Student: The target is a YgjP-like metallopeptidase domain-containing protein from Katanobacteria: MLSRNDKPNREYARRIIENAVEALAGVHGLSYNRIAVRNQKTRLGSCSSKKNLNFNWQIVKFPEEHMKYVIKHELAHLVHQNHSKHFWDYVMMLDPDFKIHRRWIKENYRKFIK

The starting binder is a nanobody, numbered sequentially along its chain: QVQLVESGGGLVQPGGSLRLSCAASRSASGFEMMGWYRQAPGKERESVASHFSGGRIFYADSVKGRFTISRDNAKNTVYLQMNSLKPEDTAVYYCTTKMEGQPRVSWGQGTQVTVSS

In silico complex, binder last:
Amino acid sequence: MLSRNDKPNREYARRIIENAVEALAGVHGLSYNRIAVRNQKTRLGSCSSKKNLNFNWQIVKFPEEHMKYVIKHELAHLVHQNHSKHFWDYVMMLDPDFKIHRRWIKENYRKFIK
Amino acid sequence: QVQLVESGGGLVQPGGSLRLSCAASRSASGFEMMGWYRQAPGKERESVASHFSGGRIFYADSVKGRFTISRDNAKNTVYLQMNSLKPEDTAVYYCTTKMEGQPRVSWGQGTQVTVSS
């Protein structure tokens, strides 16, 4: 019962994140290998050198614009692996308000991620 | 906040050309980025072309070789020359500017571009 209710919530979150990744990657002509949606506390998202994308399922609890920033940040790693100036220019191109979203996450993340 | 006014949109046949203009209400000399974005109905807003303060210019893969971003600093105006237009280019086109020291990017109201036979 409670496990069943939790299962639909995580399934729903996974679908939201996968759909957003597909839409944003498609619009920007980006290719990735796999998406994994996990219950991890260490990072909100990651992108491996093999183009595997990982996301904490709880990012769907954020207001949509902040969730999309997390996704766009990892999508930018498909093009720039390091946090260089080129990476941040690319992030700004994907999400011109990214500095606001990044600040919001730093200030509010603990309210949403357990 | 900088006000941005787009113009130059319209209806054009496939293969045609349009030149979009975006006039800024004040000097863009302190910008981090000036750019053009577009949004088709039901789709996410996407970057089309961006000009960064360091001189880097980005074009979306879908428009490379067909679109050119340029500036006229004397008029505080940025342009998007769009050649070889395709039906897939149909969207509302938005000018945007990110000024140094400003927390938010400025957006224009948008100008409709429709490519249809």
């Amino acid at each position: 019962m409670l496990s069943r209710n939790d299962k639909p919530n995580r399934e729903y979150a996974r679908r939201i994140i996968e759909n957003a990744v597909e839409a944003l990657a498609g619009v920007h002509g980006l290719s990735y290998n796999r998406i994994a949606v996990r219950n991890q506390k260490t990072r909100l998202g990651s992108c491996s050198s093999k183009k595997n994308l990982n996301f904490n399922w709880q990012i769907v609890k954020f207001p949509e614009e902040h969730m999309k920033y997390v996704i766009k940040h990892e999508l930018a790693h498909l093009v720039h692996q390091n946090h260089s100036k080129h990476f941040w220019d690319y992030v700004m191109m994907l999400d011109p308000d990214f500095k606001i979203h990044r600040r919001w996450i730093k200030e509010n993340y603990r309210k949403f991620i357990k | 906040q900088v006000q941005l006014v787009e113009s130059g949109g319209g209806l054009v046949q496939p293969g045609g050309s349009l030149r979009l203009s975006c006039a800024a209400s004040r000097s863009a000399s302190g910008f981090e980025m000036m750019g053009w974005y577009r949004q088709a109905p039901g789709k996410e807003r996407e970057s089309v072309a961006s000009h960064f303060s360091g001189g880097r210019i980005f074009y979306a893969d879908s428009v490379k070789g067909r679109f050119t971003i340029s500036r006229d600093n004397a008029k505080n105006t940025v342009y998007l020359q769009m050649n070889s237009l395709k039906p897939e280019d149909t969207a509302v086109y938005y000018c945007t500017t990110k000024m140094e020291g400003q927390p938010r990017v400025s957006w224009g109201q948008g100008t409709q571009v429709t490519v249809s036979s």

Tutor: Every structure and binding effect here is computed rather than measured.

Student: Is the binder mutant with R56Y and Q102S helped or harmed?

Tutor: Harmed, by prediction. Binder R56 packs against and hydrogen-bonds to target H86 and forms a salt bridge with target D89, while binder Q102 has no lasting contact. The mutant has no reliable bound structure, and neither mutation can be blamed separately.

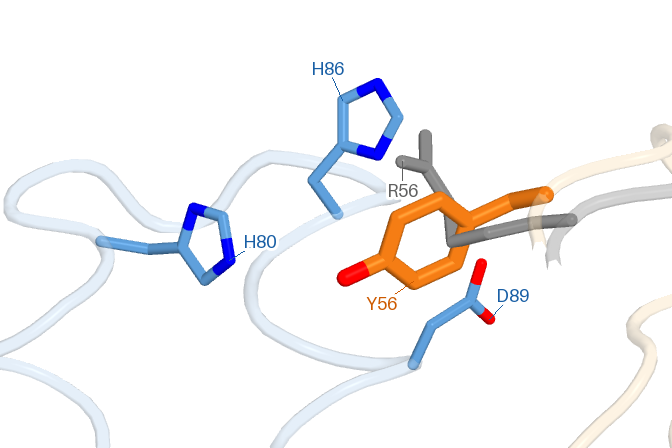
R56Y, with the old side chain gray, the new one orange, and target H80, H86 and D89 blue. Dashes in these pictures mark polar contacts in a single prediction; the text follows the consensus of the predictions, so the two can differ.

Student: True or false: M33D would boost the binder's affinity.

Tutor: False; predicted affinity goes down. Binder M33 rests against target M92, and with aspartate the binding position becomes uncertain. A charge probably suits that nonpolar neighbor poorly.

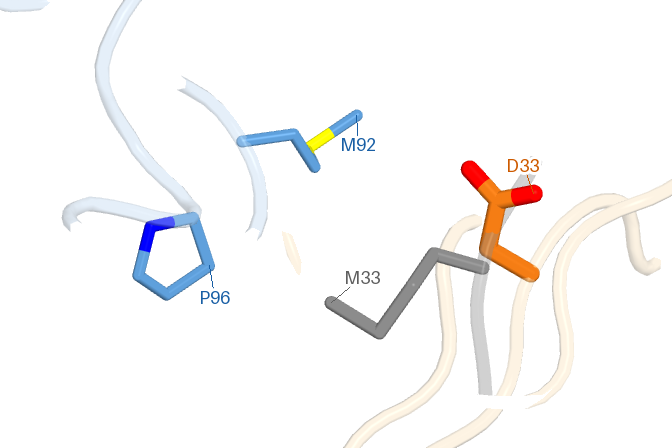
M33D beside target M92 and P96.

Student: Does E32A with M33L weaken the interaction?

Tutor: Yes, the modelled interaction weakens. Both original residues touch target M92, and binder E32 pairs with target K99. Alanine cannot form that salt bridge, which may matter, but the mutant's contacts are unresolved.

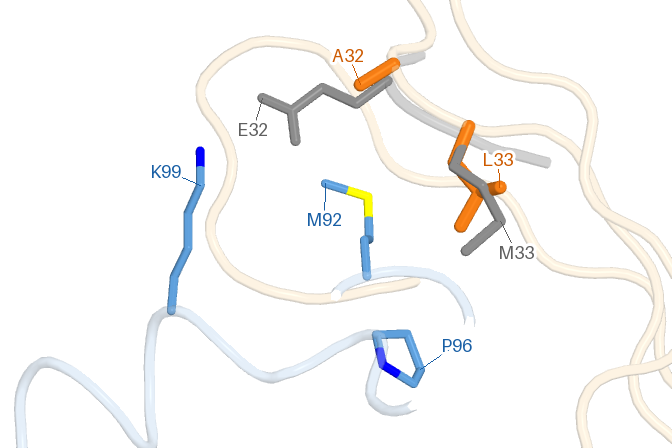
E32A and M33L with target M92, P96 and K99.

Student: Is F58I with K98V harmful or helpful?

Tutor: Harmful, the predictions suggest. Binder F58 lies against target Y90 and M93, while binder K98 touches target M92 near the like-charged target K99. Valine would remove that repulsion, but the mutant cannot be placed reliably, so the cause is unclear.

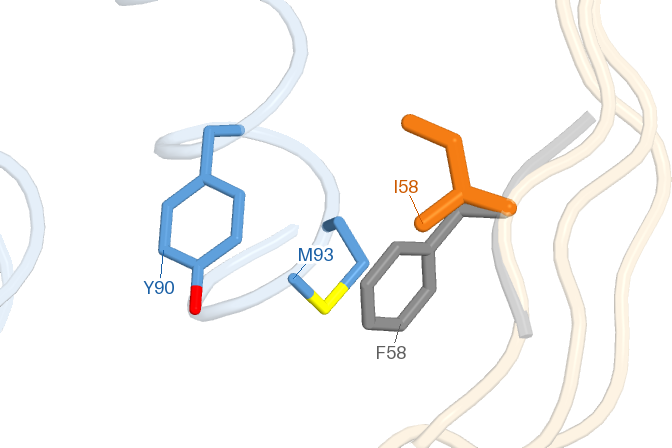
F58I overlaid on the baseline's pose, with target Y90 and M93.

Student: True or false: R56L with K98R would raise affinity.

Tutor: False; computed affinity falls. Leucine cannot reproduce binder R56's polar bonds to target H86 and D89, and arginine retains the positive charge that sat near target K99. With no dependable structure, these are only possible explanations.

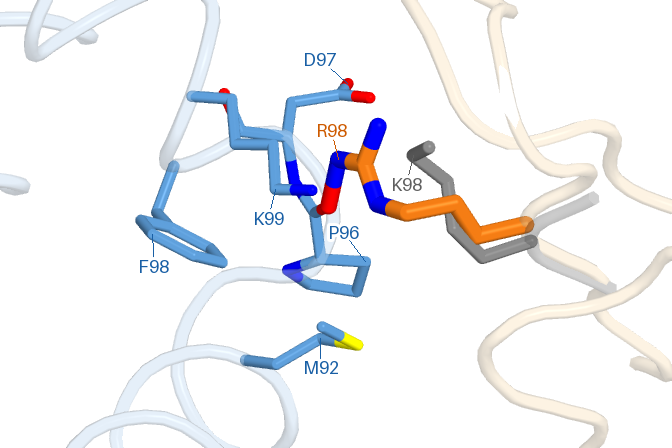
K98R with target M92, D97 and K99.

Student: Does V105S weaken the interaction?

Tutor: No, it is predicted to tighten greatly, and this mutant becomes the baseline. In CDR3, serine gives up valine's packing against target P96, keeps the backbone hydrogen bond to target D97 and adds one through its hydroxyl. Binder M33 now reaches target P96. A small polar partner seems to suit the aspartate.

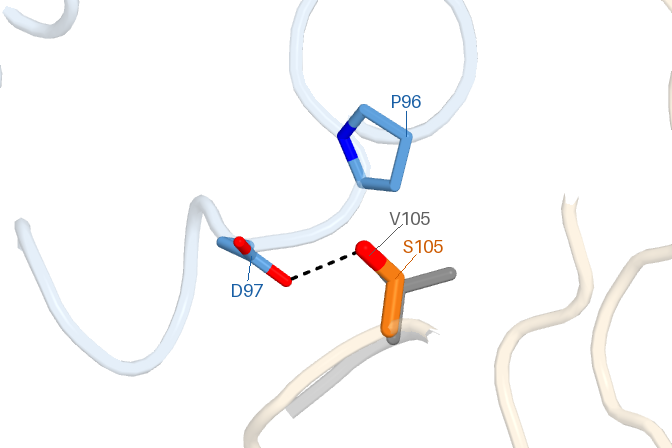
V105S beside target P96 and D97.

Student: Is S50D harmful or helpful?

Tutor: Very harmful, by prediction. Binder S50 in CDR2 just grazes target M93, and the mutant finds no convincing placement. Burying a carboxylate beside methionine is probably costly.

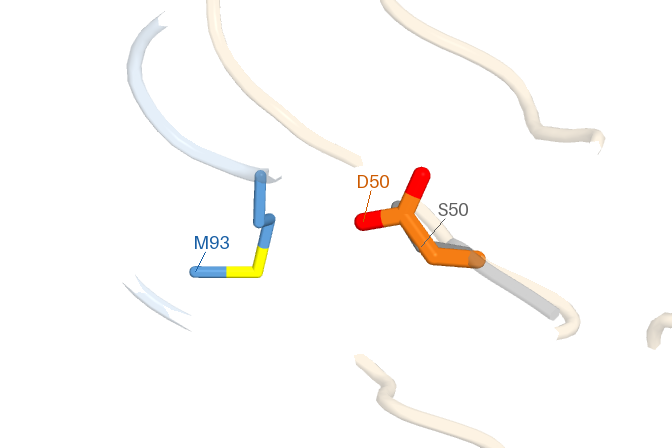
S50D overlaid on the baseline's pose, with target M93.

Student: True or false: K98L with R104W would boost affinity.

Tutor: False; expected affinity drops sharply. The new CDR3 residues still touch target M92 and I100, respectively. Binder S105 gains contact with target P96, while binder F58 loses contact with target D89. These shifts hardly explain the drop, though removing positive charges near target D97 might contribute.

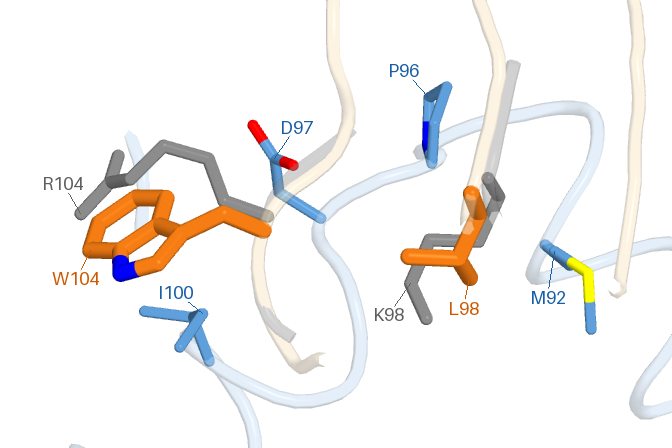
K98L and R104W with target M92, P96, D97 and I100.

Student: Does F52K with F58I weaken the interaction?

Tutor: No, the modelled interaction tightens, and both CDR2 mutations join the baseline. Lysine keeps phenylalanine's contact with target M92 and replaces its packing against target D89 with a salt bridge. Isoleucine preserves contacts with target D89, Y90 and M93. Binder S47 and S50 engage target M93, while binder K98 and P103 lose their packing. Charge pairing plausibly helps, but the credit belongs to the pair.

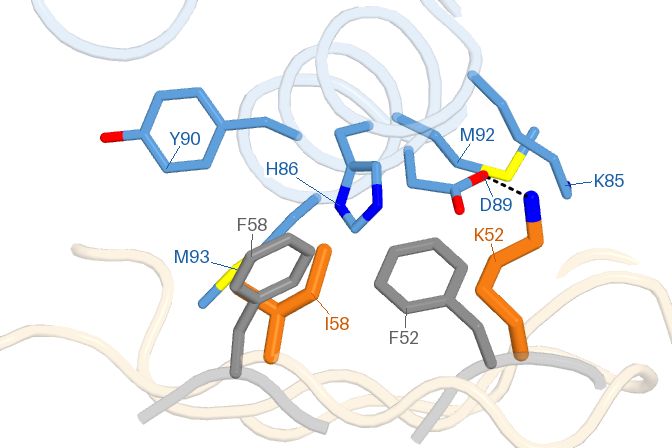
F52K and F58I with target D89, Y90, M92 and M93.

Student: Is P103W harmful or helpful?

Tutor: Harmful, as computed. Binder P103 only skims target D97 and I100, whereas tryptophan packs against target K99, I100 and R103. However, binder R104 loses its salt bridges to target E65 and D97, which seems to outweigh the added packing.

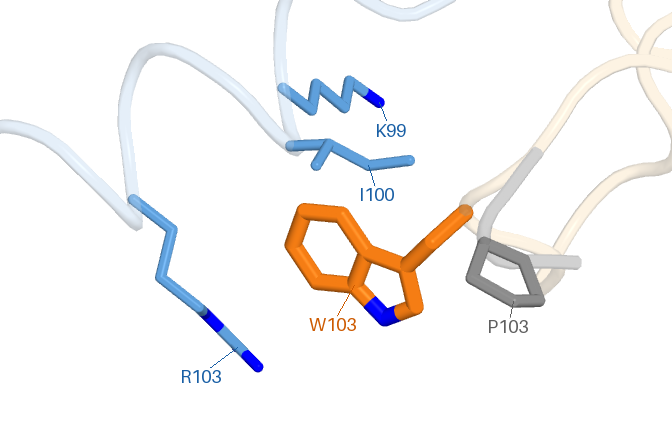
P103W with target K99, I100 and R103.

Student: True or false: Y59F with R104S would increase affinity.

Tutor: False; predicted affinity falls steeply. Either ring at binder position 59 merely brushes target M93. Serine loses arginine's salt bridges to target E65 and D97 and most contact with target I100, making it the likelier cause. Binder S47 also loses its hydrogen bond to target M93, and binder I58 leaves target Y90.

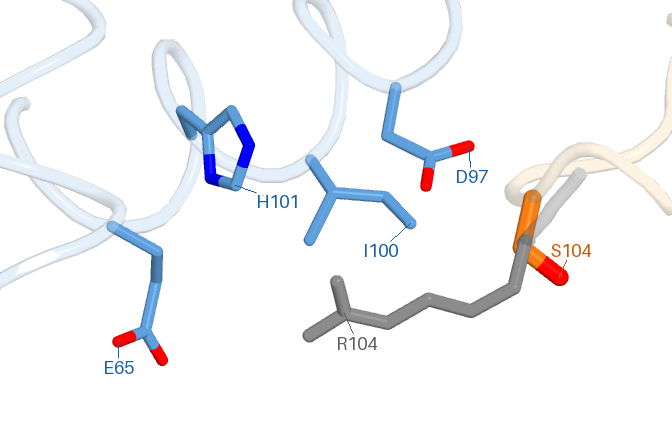
R104S with target E65, D97 and I100.

Student: Does T96I weaken the interaction?

Tutor: Yes, it is expected to. Isoleucine in CDR3 presses against target P96, which threonine scarcely reaches. But binder M33 loses that proline, and binder S47 and S50 lose their hold on target M93. The extra bulk may displace its neighbors.

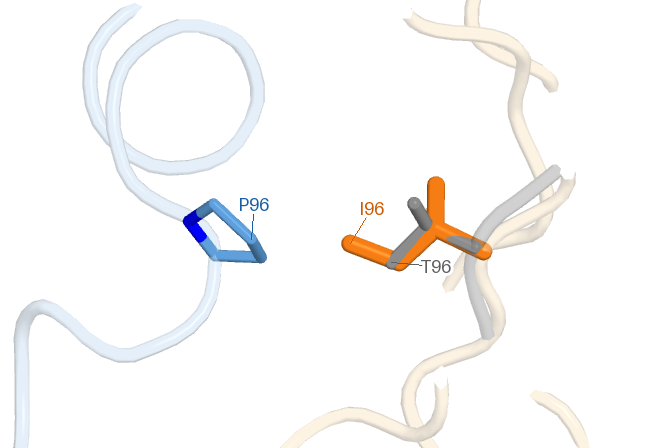
T96I beside target P96.

Student: Is E32Y with S50Y harmful or helpful?

Tutor: Very harmful, in the predictions. Binder Y32 still touches target M92 but loses the salt bridge to target K99. Binder Y50 stays against target M93 and adds a hydrogen bond to target D89's backbone. Meanwhile, binder M33 leaves target M92 and P96, and binder R56 stops packing against target H86, suggesting crowding.

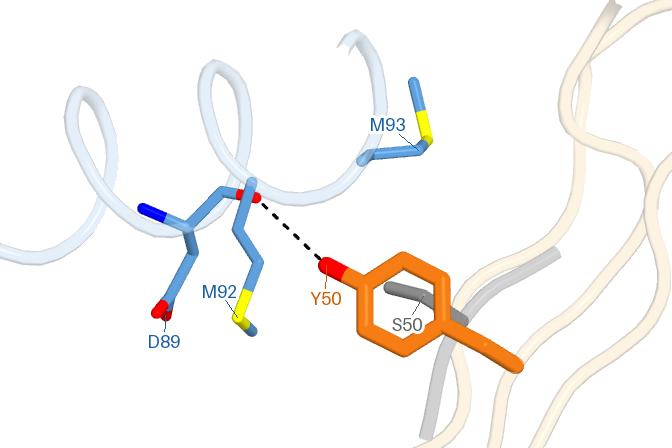
S50Y with target D89, M92 and M93.

Student: True or false: T96F with P103K would boost affinity.

Tutor: False; modelled affinity is much lower. Lysine, like proline, hardly meets the target, while phenylalanine settles against target P96. Binder Y37, K52 and K98 gain contacts, but binder M33 loses target P96, binder S47 its bond to target M93, and binder K52 its packing against target M92. The resemblance to T96I suggests that bulk is again responsible.

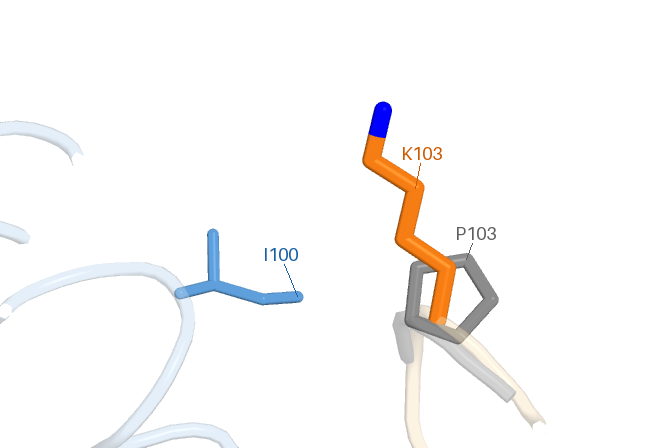
P103K beside target I100.

Student: Does S50E with Y59R weaken the interaction?

Tutor: Yes, severely, by prediction. Binder S50 sits against target M93, which binder Y59 touches lightly. The mutant has no trustworthy bound arrangement. As with S50D, charge beside that methionine may be the trouble.

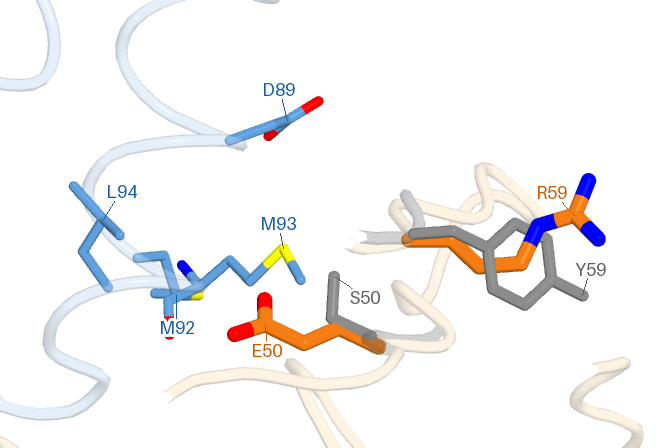
S50E and Y59R overlaid on the baseline's pose, with target D89, M92, M93 and L94.

Student: Is R56K with I58V harmful or helpful?

Tutor: Very harmful, as modelled. Lysine keeps arginine's polar bonds to target H86 and D89 but loses its packing against them. Valine keeps only target M93, dropping target D89 and Y90. Binder E32, M33 and S47 lose contacts too. Even conservative mutations can apparently remove needed surface.

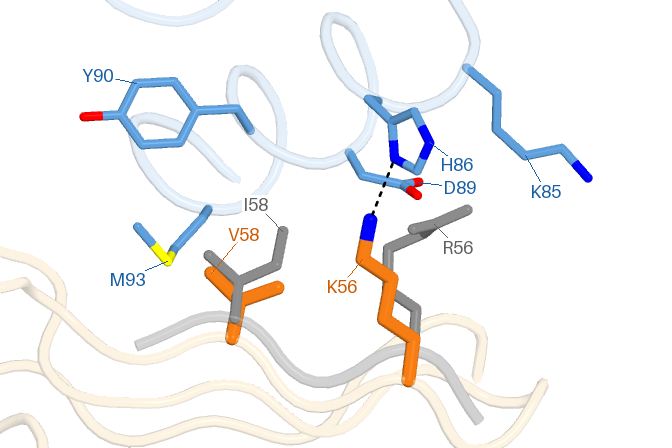
R56K and I58V with target H86, D89, Y90 and M93.

Student: True or false: R56Y with G101S would raise affinity.

Tutor: True, predicted affinity goes up, and both join the baseline. Tyrosine gives up arginine's hydrogen bond and salt bridge but keeps its packing against target H86 and D89. Binder position 101 has no lasting contact either way, so the contacts leave the gain unexplained. R56Y fares worse alongside Q102S in the starting binder, so context seems to matter.

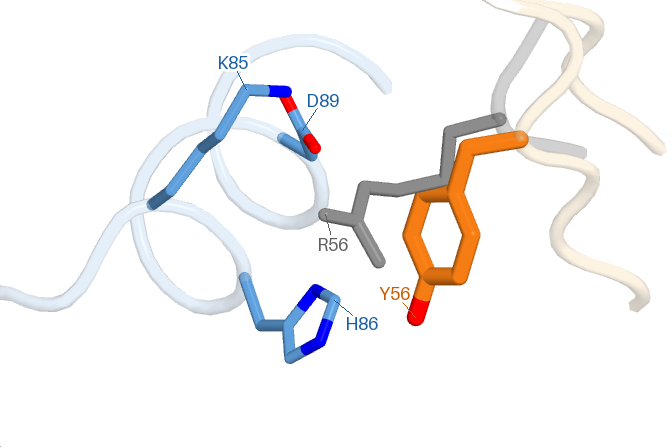
R56Y with target K85, H86 and D89.

Student: Which design comes out best?

Tutor: The one carrying F52K, R56Y, F58I, G101S and V105S, which has a confidently modelled interface and is predicted to bind far better than the start: QVQLVESGGGLVQPGGSLRLSCAASRSASGFEMMGWYRQAPGKERESVASHKSGGYIIYADSVKGRFTISRDNAKNTVYLQMNSLKPEDTAVYYCTTKMESQPRSSWGQGTQVTVSS

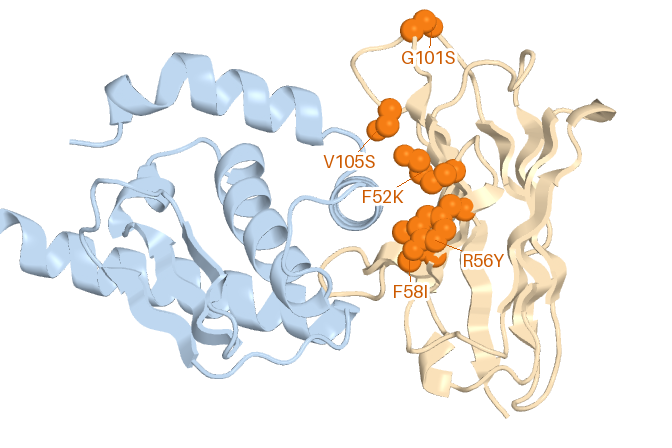
The final complex, with the target pale blue, the binder pale orange and the side chains that differ from the start as orange spheres.

Student: What does this target want from a binder?

Tutor: The predictions favor close packing around target M92, M93 and P96, supplied by binder M33 and I58 and framework Y37, S47 and W107. Nearby, they favor complementary polar partners: binder E32 for target K99, binder E44 for target K68, binder K52 for target D89, and binder R104 and S105 for target D97. Serine at 105 has the clearest support, being the only gain from a lone mutation. At binder position 56, a broad side chain covering target H86 and D89 appears more useful than charge alone.

They disfavor acidic residues at binder positions 33 and 50, added bulk at 50, 96 and 103, and replacing binder R104, although some of that evidence comes from paired mutations. Above all, they favor new contacts that leave the central packing and its surrounding salt bridges intact.